The target is a biotin-dependent enzyme from Pseudomonadota.

Target sequence: MIPVVIPADLWEGEIEGAVSAWLFADGDAVRAGDLIAEVMVEKTSFDVTAPAAGILRIRVPAEQPFKRGSIIAAIA

Starting nanobody binder, numbered sequentially along its chain: QVQLVETGGGLVQAGGSLRLSCAASGNIRSFDLLGWYRQAPGKQRELVAAILKTGDLDYADSVQGRFTISRDNAKNAVYLQMNSLTPEDTAVYFCNALKVNAANMSVIQNYWGQGTQVTVSS

Co-folded model of the target and the binder:
């Protein structure tokens, strides 16, 4: 199991991000490098790719705020 | 290259405690996640506890309140205090250090120890 970690230095301060779109569903198979989510912080978006092949386990639903540095999913 | 070596595993009676240590050969401050995973026979390796780069702690539901992860940056060490152990905690425990690419969250570095066996007798 490999966690999908949002790097703490992706943005600064106490502003929270949110997943604007999950491009795969919970339980879907993904390959390493697949684009699995977009994260929005203020007006800036960041692409999230799968760190490994496996089954996507979504931890943070779309539009739910999360802190920088958080785990938002895992690849089982 | 960072090497991780776990110690502290062993046999313990249900209700008992163990403290696992993970010695790192290099600086652990730069990693996005420092963690303990476990793998029981026939099961997938699961994340048990993690320290995120922000200092926030993350625990699996099954260990919340019983396990405590900590670190000592000066000693490049990560610890897992395990209390109120049950036979379901029997597994090989692995120390992990993960660094991801800030631009796309892909894994740059993913170091594992060789593991330490924890056996909890009923």
């Amino acid at each position: 199991m490999i966690p999908v970690v949002i790097p703490a230095d992706l943005w600064e301060g106490e502003i929270e991000g949110a997943v604007s779109a999950w491009l795969f569903a919970d339980g879907d198979a993904v390959r390493a490098g697949d684009l699995i989510a977009e994260v929005m912080v203020e007006k800036t978006s960041f692409d999230v790719t799968a760190p490994a092949a496996g089954i996507l386990r979504i931890r943070v639903p779309a539009e739910q705020p999360f802190k920088r540095g958080s785990i938002i999913a895992a690849i089982a | 290259q960072v090497q991780l070596v776990e110690t502290g595993g062993g046999l313990v009676q249900a209700g008992g405690s163990l403290r696992l240590s993970c010695a790192a050969s290099g600086n652990i401050r730069s990693f996005d996640l420092l963690g303990w995973y476990r793998q029981a026979p026939g099961k997938q390796r699961e994340l048990v506890a993690a320290i995120l780069k922000t200092g926030d702690l993350d625990y699996a539901d099954s260990v919340q309140g019983r396990f405590t992860i900590s670190r000592d940056n000066a000693k490049n060490a990560v610890y897992l205090q395990m209390n109120s152990l049950t036979p379901e905690d029997t597994a090989v425990y692995f120390c992990n250090a993960l660094k991801v690419n800030a631009a796309n969250m892909s894994v740059i570095q993913n170091y594992w120890g060789q593991g330490t066996q924890v056996t909890v007798s009923s």

All structures and binding effects described here are computed predictions, not measurements.

What happens when the binder takes A102R and V107I together? Both sit in CDR3, where Ala102 rests on the target's Pro7 and Val107 grazes its Ile2 and Pro51.

Result: The pair is predicted to be highly advantageous, and this design becomes the parent for the next step. Arg102 keeps the Pro7 contact, reaches target Leu10 and forms a salt bridge with target Asp9. Ile107 settles against Pro51, and binder Asn104 against target Thr49. Complementary charge and fuller packing may both help, though this step cannot separate them.

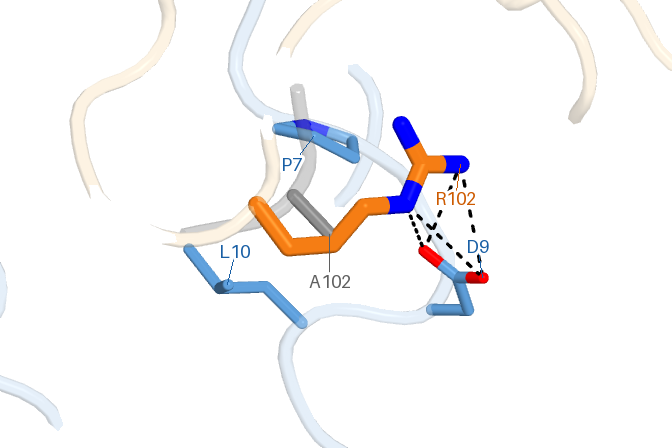
A102R beside target Pro7, Asp9 and Leu10, with the old side chain gray, the new one orange and target residues blue. In every panel, a dashed line is a polar contact in that particular model; the discussion ignores those that don't recur across predictions.

In CDR2, binder Asp56 forms a salt bridge with target Lys67. What does D56Y do?

Result: This swap is predicted to be advantageous and is carried forward. The salt bridge goes, but Tyr56 lies against target Ser70 and Ile71 and hydrogen-bonds to the Ile71 backbone. Binder Leu52 gains contact with target Gly69 and Ser70, and binder Thr54 with target Ala8, suggesting that the whole loop sits more snugly.

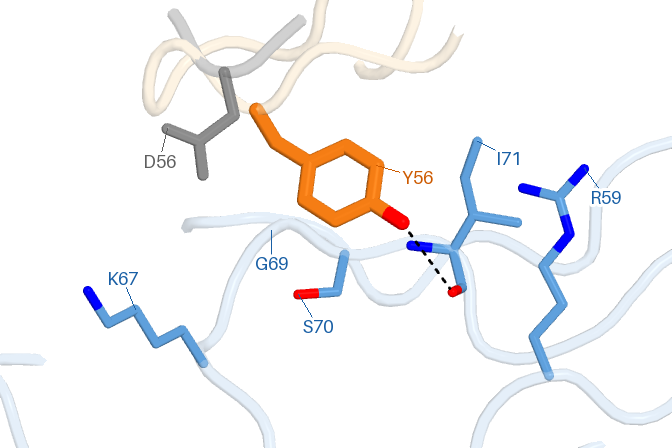
D56Y with target Arg59, Lys67, Gly69, Ser70 and Ile71.

How do two tyrosines in CDR3, L98Y and R102Y, fare? Binder Leu98 only brushes target Pro3 and Val5, while Arg102 touches target Pro7 and pairs with Asp9.

Result: Together they are predicted to be severely damaging, so the parent stays. No reliable binding arrangement emerges, leaving no new contacts to inspect. Losing the charge pair or crowding position 98 could be responsible.

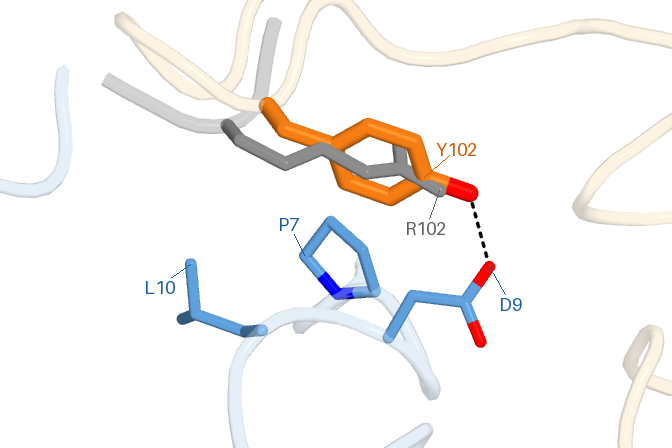
R102Y with target Pro7, Asp9 and Leu10.

Binder Asp32, in CDR1, lies near another negative charge, target Asp9. What comes of reversing its charge with D32K?

Result: The reversal is predicted to be very damaging, and the binder can no longer be placed with confidence. Simple charge pairing would suggest the opposite, so the nearness of Asp9 does not explain this outcome.

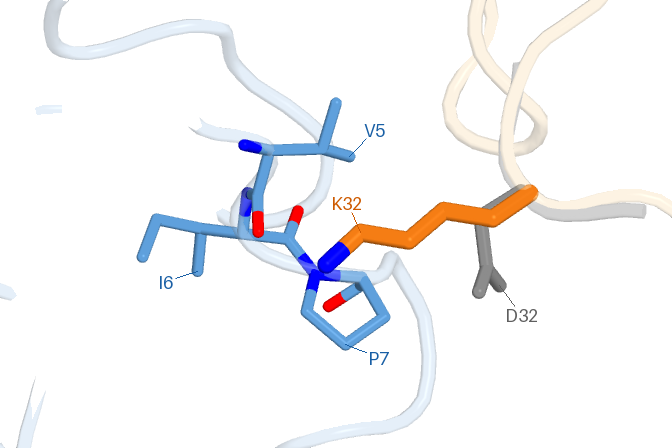
D32K laid onto the parent's pose, with target Val5, Ile6 and Pro7.

Next door, binder Leu33 presses on target Pro3 and Val5. What is the effect of shortening it with L33V?

Result: The swap is predicted to be tolerated, leaving things about level, and the parent keeps leucine. Val33 holds Val5 but lets go of Pro3, and binder Met105 loses target Ile6. A smaller hydrophobic side chain apparently suffices here.

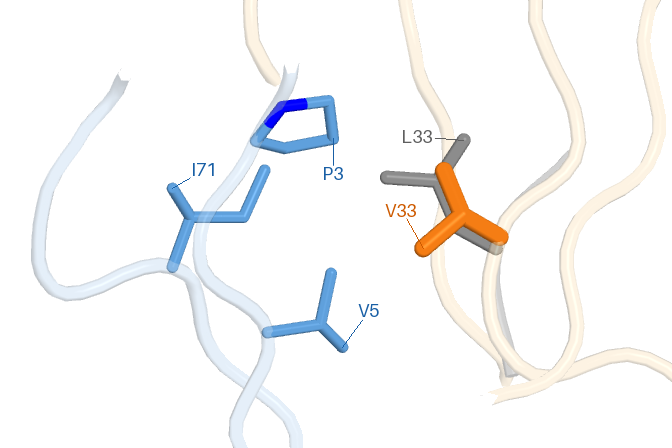
L33V with target Pro3, Val5 and Ile71.

What if D32V and D58G remove two of the binder's acids? Asp32 is close to target Asp9, and Asp58, in CDR2, forms a salt bridge with target Arg59 while touching Ile71.

Result: This combination is predicted to be strongly damaging and yields no dependable model of the complex. Glycine gives up the side-chain contacts at 58 and may loosen the backbone, but the earlier loss on replacing Asp32 makes either swap a suspect.

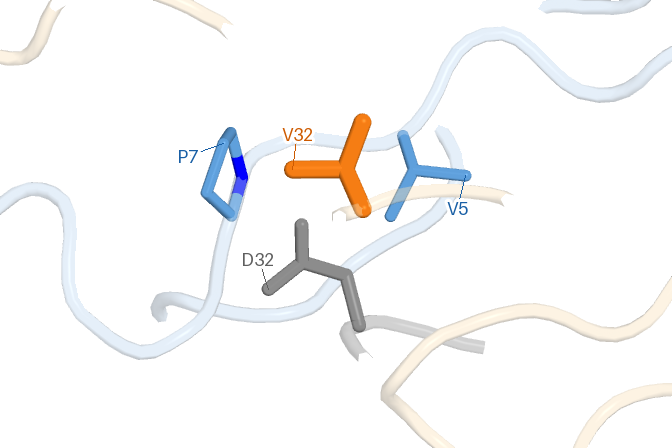
D32V with target Val5 and Pro7.

Binder Leu98 skims target Pro3 and Val5, and binder Ser106 skims target Thr49. How does CDR3 respond to L98P with S106G?

Result: The step is predicted to be heavily damaging, with the binder's position left uncertain. Such light contacts hardly account for that. Proline restricts a backbone and glycine frees it, so a change in loop shape is a reasonable guess.

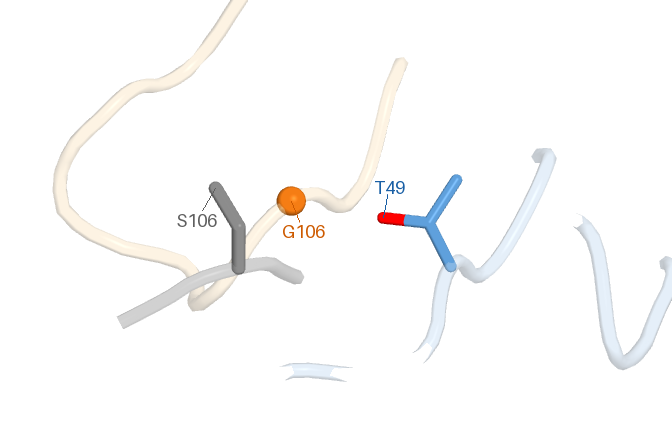
S106G with target Thr49.

What about Y56I with D58Q in CDR2? Tyr56 covers target Ser70 and Ile71 and bonds to the latter's backbone, while Asp58 pairs with target Arg59 and also meets Ile71.

Result: These swaps are predicted to be very damaging. Ile56 touches only target Lys67, Gln58 keeps Ile71 but holds Arg59 through a hydrogen bond alone, and binder Thr54 loses its hydrogen bond to the backbone of target Gly69. Isoleucine's lack of reach and of a hydroxyl may matter, as may the lost charge.

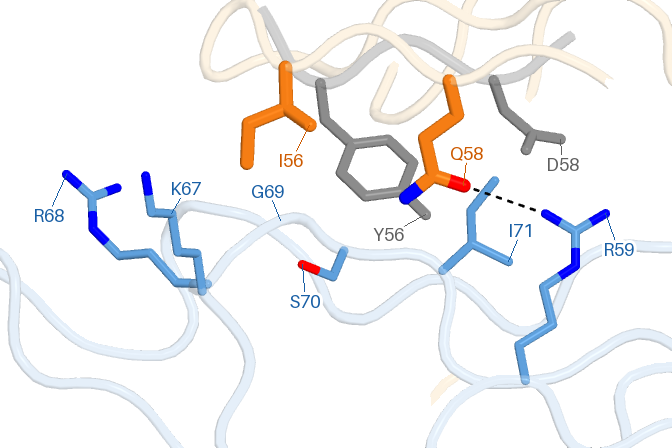
Y56I and D58Q with target Arg59 and Lys67 through Ile71.

Binder Ile107 sits against target Pro51. What follows when I107V alone restores the starting residue?

Result: Removing this one carbon is predicted to be strongly damaging. Val107 still meets Pro51, yet over in CDR2, Thr54 loses its bond to target Gly69. The local contacts do not explain so large an effect, but it suggests that isoleucine contributes to the gain in the first step.

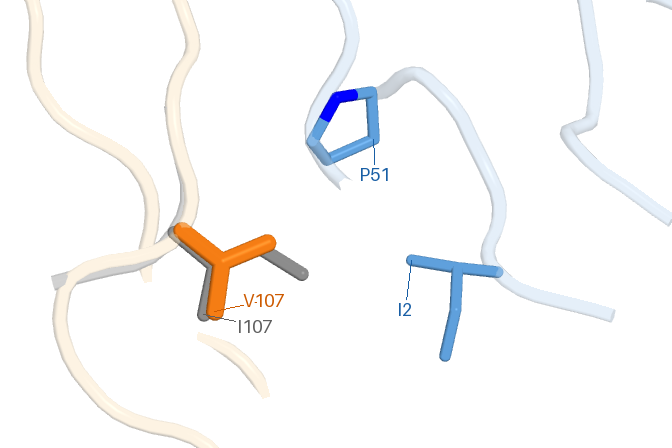
I107V with target Ile2 and Pro51.

Suppose the binder takes Y56F and V100A. Tyr56 lies on target Ser70 and Ile71 with its hydrogen bond to the Ile71 backbone, and Val100, in CDR3, rests on target Pro7. What does trimming both do?

Result: The double trim is predicted to be severely damaging. Phe56 makes no lasting contact with the target, binder Leu52 and Thr54 lose their packing and hydrogen bond, respectively, with target Gly69, and binder Asp58 leaves Ile71. Ala100 still touches Pro7, and binder Arg102 even gains contacts with target Asp9. The losses cluster in CDR2, hinting that the tyrosine hydroxyl anchors that loop, although V100A may share the blame.

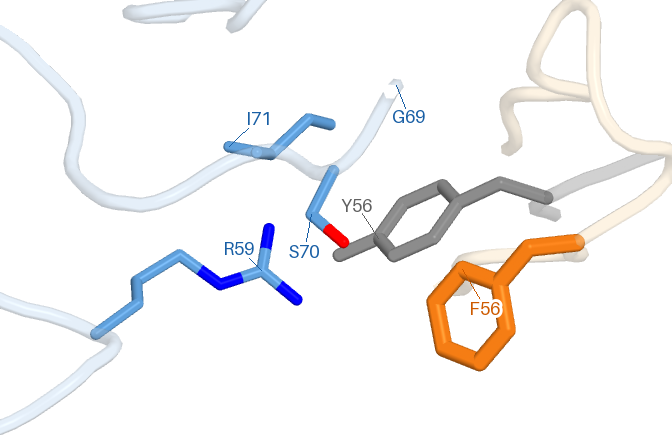
Y56F with target Arg59, Gly69, Ser70 and Ile71.

Binder Ser106 makes only glancing contact with target Thr49. What does the longer polar side chain of S106N bring?

Result: It is predicted to be highly damaging. Asn106 does form a hydrogen bond to Thr49, but the one between binder Thr54 and target Gly69 disappears. Making room for a contact in one loop may unsettle another loop.

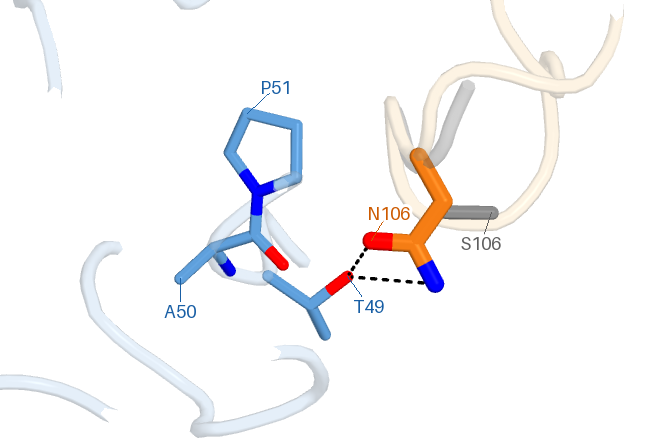
S106N with target Thr49, Ala50 and Pro51.

What happens with L52Y and N104A? In CDR2, Leu52 nestles against target Gly69, Ser70 and Ile71. In CDR3, Asn104 lies against target Thr49 and makes two hydrogen bonds with it, one purely between backbones.

Result: The two swaps are predicted to be very damaging, and no trustworthy complex comes out. Tyrosine may be too bulky for the space leucine fills, or alanine may weaken the fit around Thr49. Neither is tested alone.

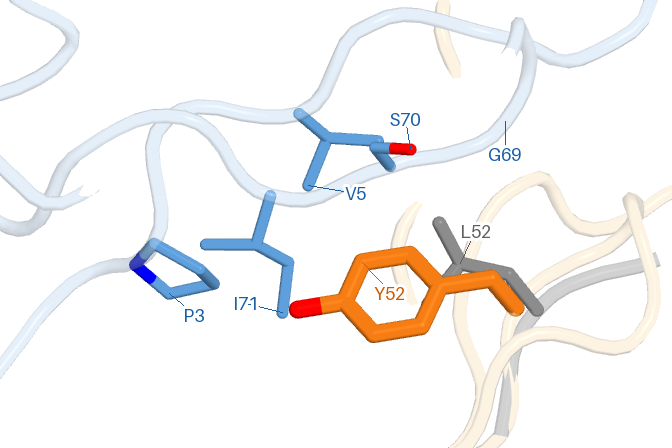
L52Y laid onto the parent's pose, with target Pro3, Val5, Gly69, Ser70 and Ile71.

Binder Asp58 pairs with target Arg59 and touches Ile71, while binder Leu98 just reaches target Pro3 and Val5. How does D58Y with L98I fare?

Result: This step is predicted to be advantageous, and both swaps pass into the new parent. Tyr58 trades the salt bridge and the Ile71 contact for packing against target Met1 and Arg59, and binder Tyr56 gains a hydrogen bond to Arg59. Ile98 only grazes Pro3. An aromatic ring offers a broad surface to methionine and arginine side chains, so Tyr58 seems the likelier contributor, though its effect is not isolated.

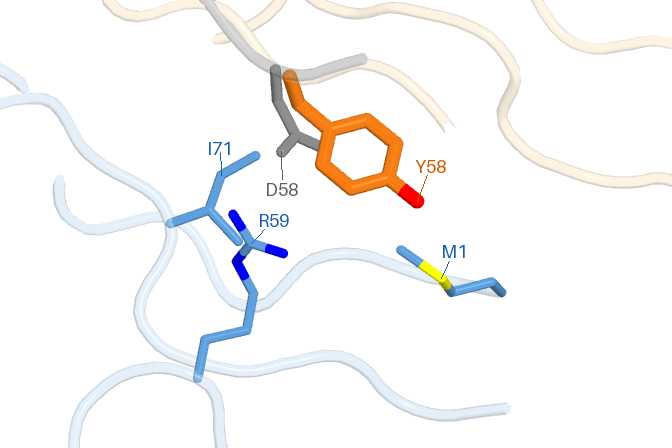
D58Y with target Met1, Arg59 and Ile71.

Binder Tyr56 now hydrogen-bonds to both target Arg59 and the Ile71 backbone, besides covering Ser70 and Ile71. What does Y56L do?

Result: Leucine is predicted to be damaging. It touches target Lys67 and Ser70 but makes neither hydrogen bond, and binder Thr54 comes away from target Ala8 and Gly69, although binder Arg102 adds packing against target Asp9. Hydrophobic bulk alone seems unable to seat CDR2 as tyrosine does.

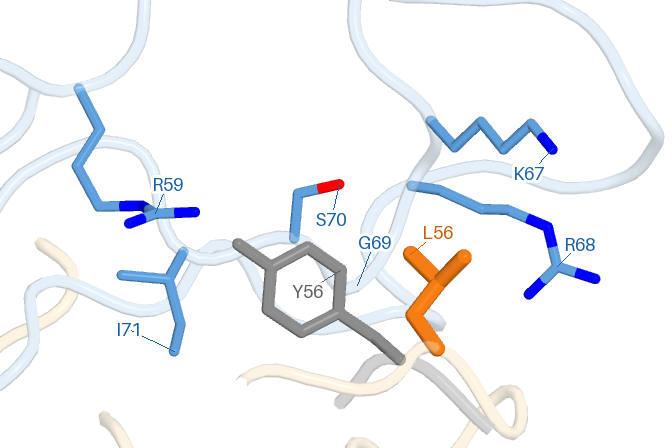
Y56L with target Arg59 and Lys67 through Ile71.

What if L33A and L52K replace two binder leucines? Leu33 contacts target Pro3 and Val5, and Leu52 contacts target Gly69, Ser70 and Ile71.

Result: Replacing both is predicted to be severely damaging, leaving the binder without a credible placement. Alanine probably leaves a gap, and lysine would bring a charge into a largely nonpolar patch. Either could be enough.

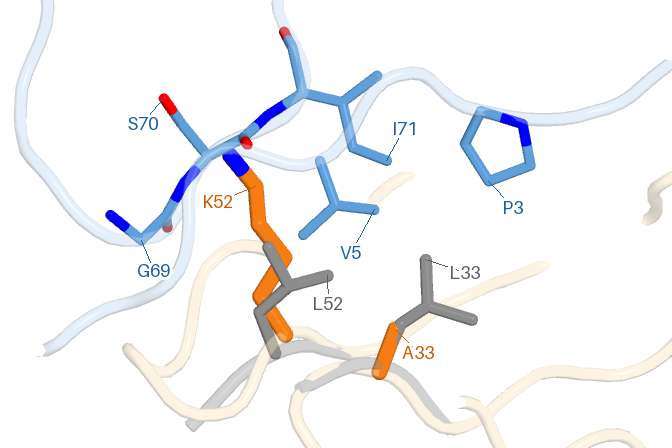
L52K and L33A laid onto the parent's pose, with target Pro3, Val5, Gly69, Ser70 and Ile71.

With Tyr58 in place, how does the binder respond to Y56D? It returns the starting aspartate to where Tyr56 engages target Arg59, Ser70 and Ile71.

Result: The return is predicted to be strongly damaging. Asp56 finds no steady partner, not even target Lys67. Binder Leu52 loses target Gly69, and binder Thr54 loses both target Ala8 and its bond to Gly69. Again, tyrosine appears to hold its neighbours in position.

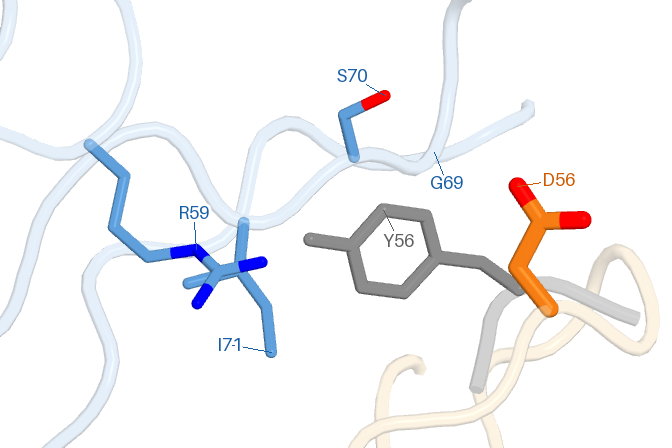
Y56D with target Arg59, Gly69, Ser70 and Ile71.

Binder Leu33 meets target Pro3 and Val5, while Met105, in CDR3, sits among target Ile6, Pro7, Leu10 and Val48. What comes of L33W with M105V?

Result: Enlarging one and shrinking the other is predicted to be heavily damaging, and the modelled complex is too uncertain to read. Tryptophan may crowd its site, and short, branched valine may fail to fill the hydrophobic pocket that methionine reaches into.

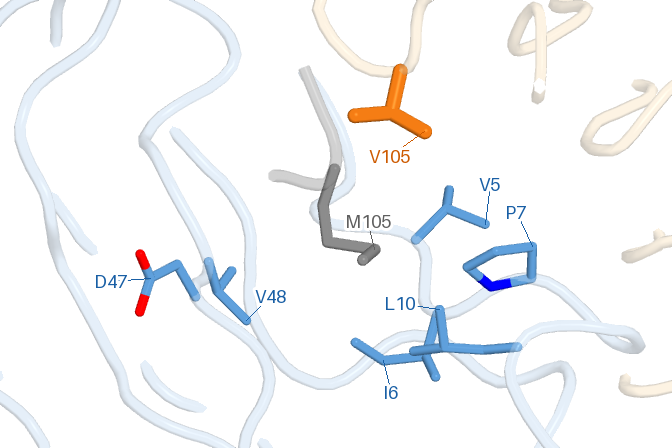
M105V with target Val5, Ile6, Pro7, Leu10, Asp47 and Val48.

How does L33V behave alongside S106Y? In the parent, Leu33 rests on target Pro3 and Val5, and Ser106 lightly touches target Thr49.

Result: This pairing is predicted to be very damaging. As before, Val33 keeps only Val5 and binder Met105 loses target Ile6. Binder Ile98 closes on Pro3, and Tyr106 merely brushes target Thr49 and Ala50. Since L33V alone is tolerated in an earlier parent, suspicion falls on Tyr106, which adds bulk for little contact.

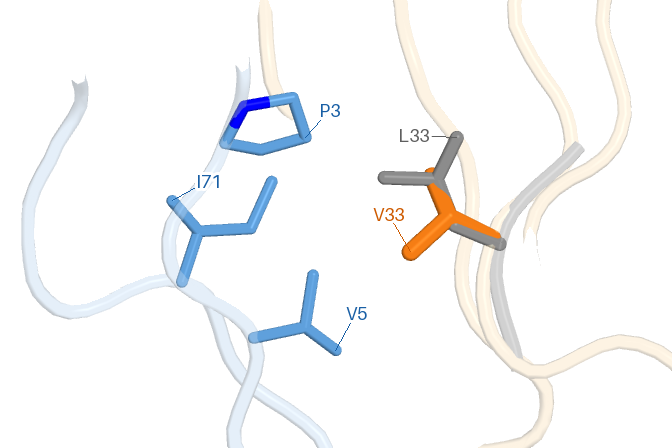
L33V with target Pro3, Val5 and Ile71.

Binder Leu52 lies along target Gly69, Ser70 and Ile71, and binder Ile107 against target Pro51. What follows from L52M with I107V?

Result: The combination is predicted to be damaging. Met52 gains target Val5 but gives up Ile71, Val107 scarcely reaches Pro51, and binder Thr54 no longer packs against Gly69. Given the earlier result for I107V alone, valine could account for the loss, leaving methionine's effect unclear.

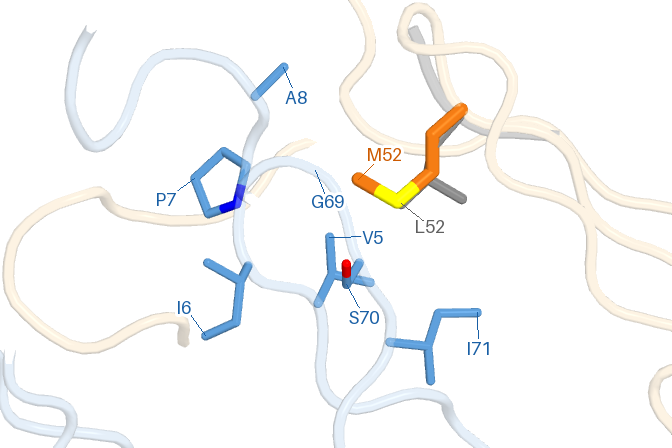
L52M with target Val5 through Ala8 and Gly69 through Ile71.

The best design overall carries D56Y, D58Y, L98I, A102R and V107I. Together they are predicted to be highly advantageous relative to the start, and the interface is modelled with confidence.

Final sequence: QVQLVETGGGLVQAGGSLRLSCAASGNIRSFDLLGWYRQAPGKQRELVAAILKTGYLYYADSVQGRFTISRDNAKNAVYLQMNSLTPEDTAVYFCNAIKVNRANMSIIQNYWGQGTQVTVSS

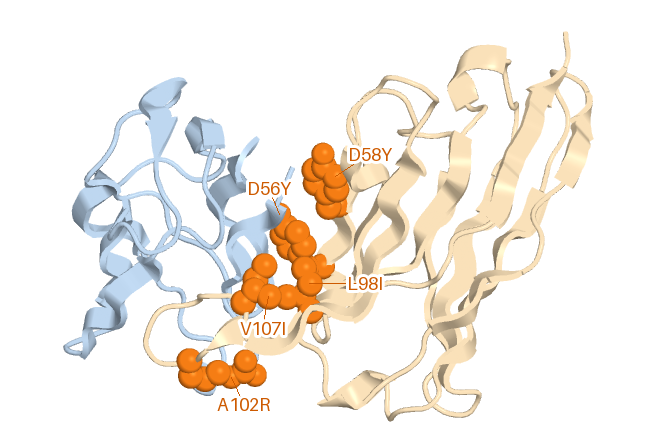
The whole final complex, with the target pale blue, the binder pale orange and the side chains that differ from the start as orange spheres.

What, then, does this target want from a binder? In CDR2, the predictions favor tyrosine at 56, whose ring covers target Ser70 and Ile71 and which hydrogen-bonds to Arg59 and the Ile71 backbone. Beside it, the favored design has an aromatic residue at 58 against target Met1 and Arg59, leucine at 52 along Gly69 to Ile71, and threonine at 54 bonded to the Gly69 backbone, a bond that many poorer variants lose.

In CDR3, the predictions favor isoleucine over valine at 107, against target Pro51, together with a long, positive side chain at 102 for target Asp9. Binder Met105 fills the hydrophobic pocket of target Ile6, Pro7, Leu10 and Val48, binder Asn104 bonds to target Thr49, and binder Val100 covers target Pro7, though none of these three is tested alone. Near the target's N-terminus, a medium hydrophobic residue at binder position 33 suits Val5, while framework Tyr37 bonds to the Met1 backbone and framework Leu47 meets Met1 and Pro3.

The predictions argue against replacing binder Tyr56, Asp32 or Ser106, and against combinations that sharply resize the hydrophobic contacts or put proline or glycine into the loops. They favor keeping the loops seated together over any single attractive interaction, since a salt bridge can be given up with a predicted gain and a hydrogen bond added with a predicted loss.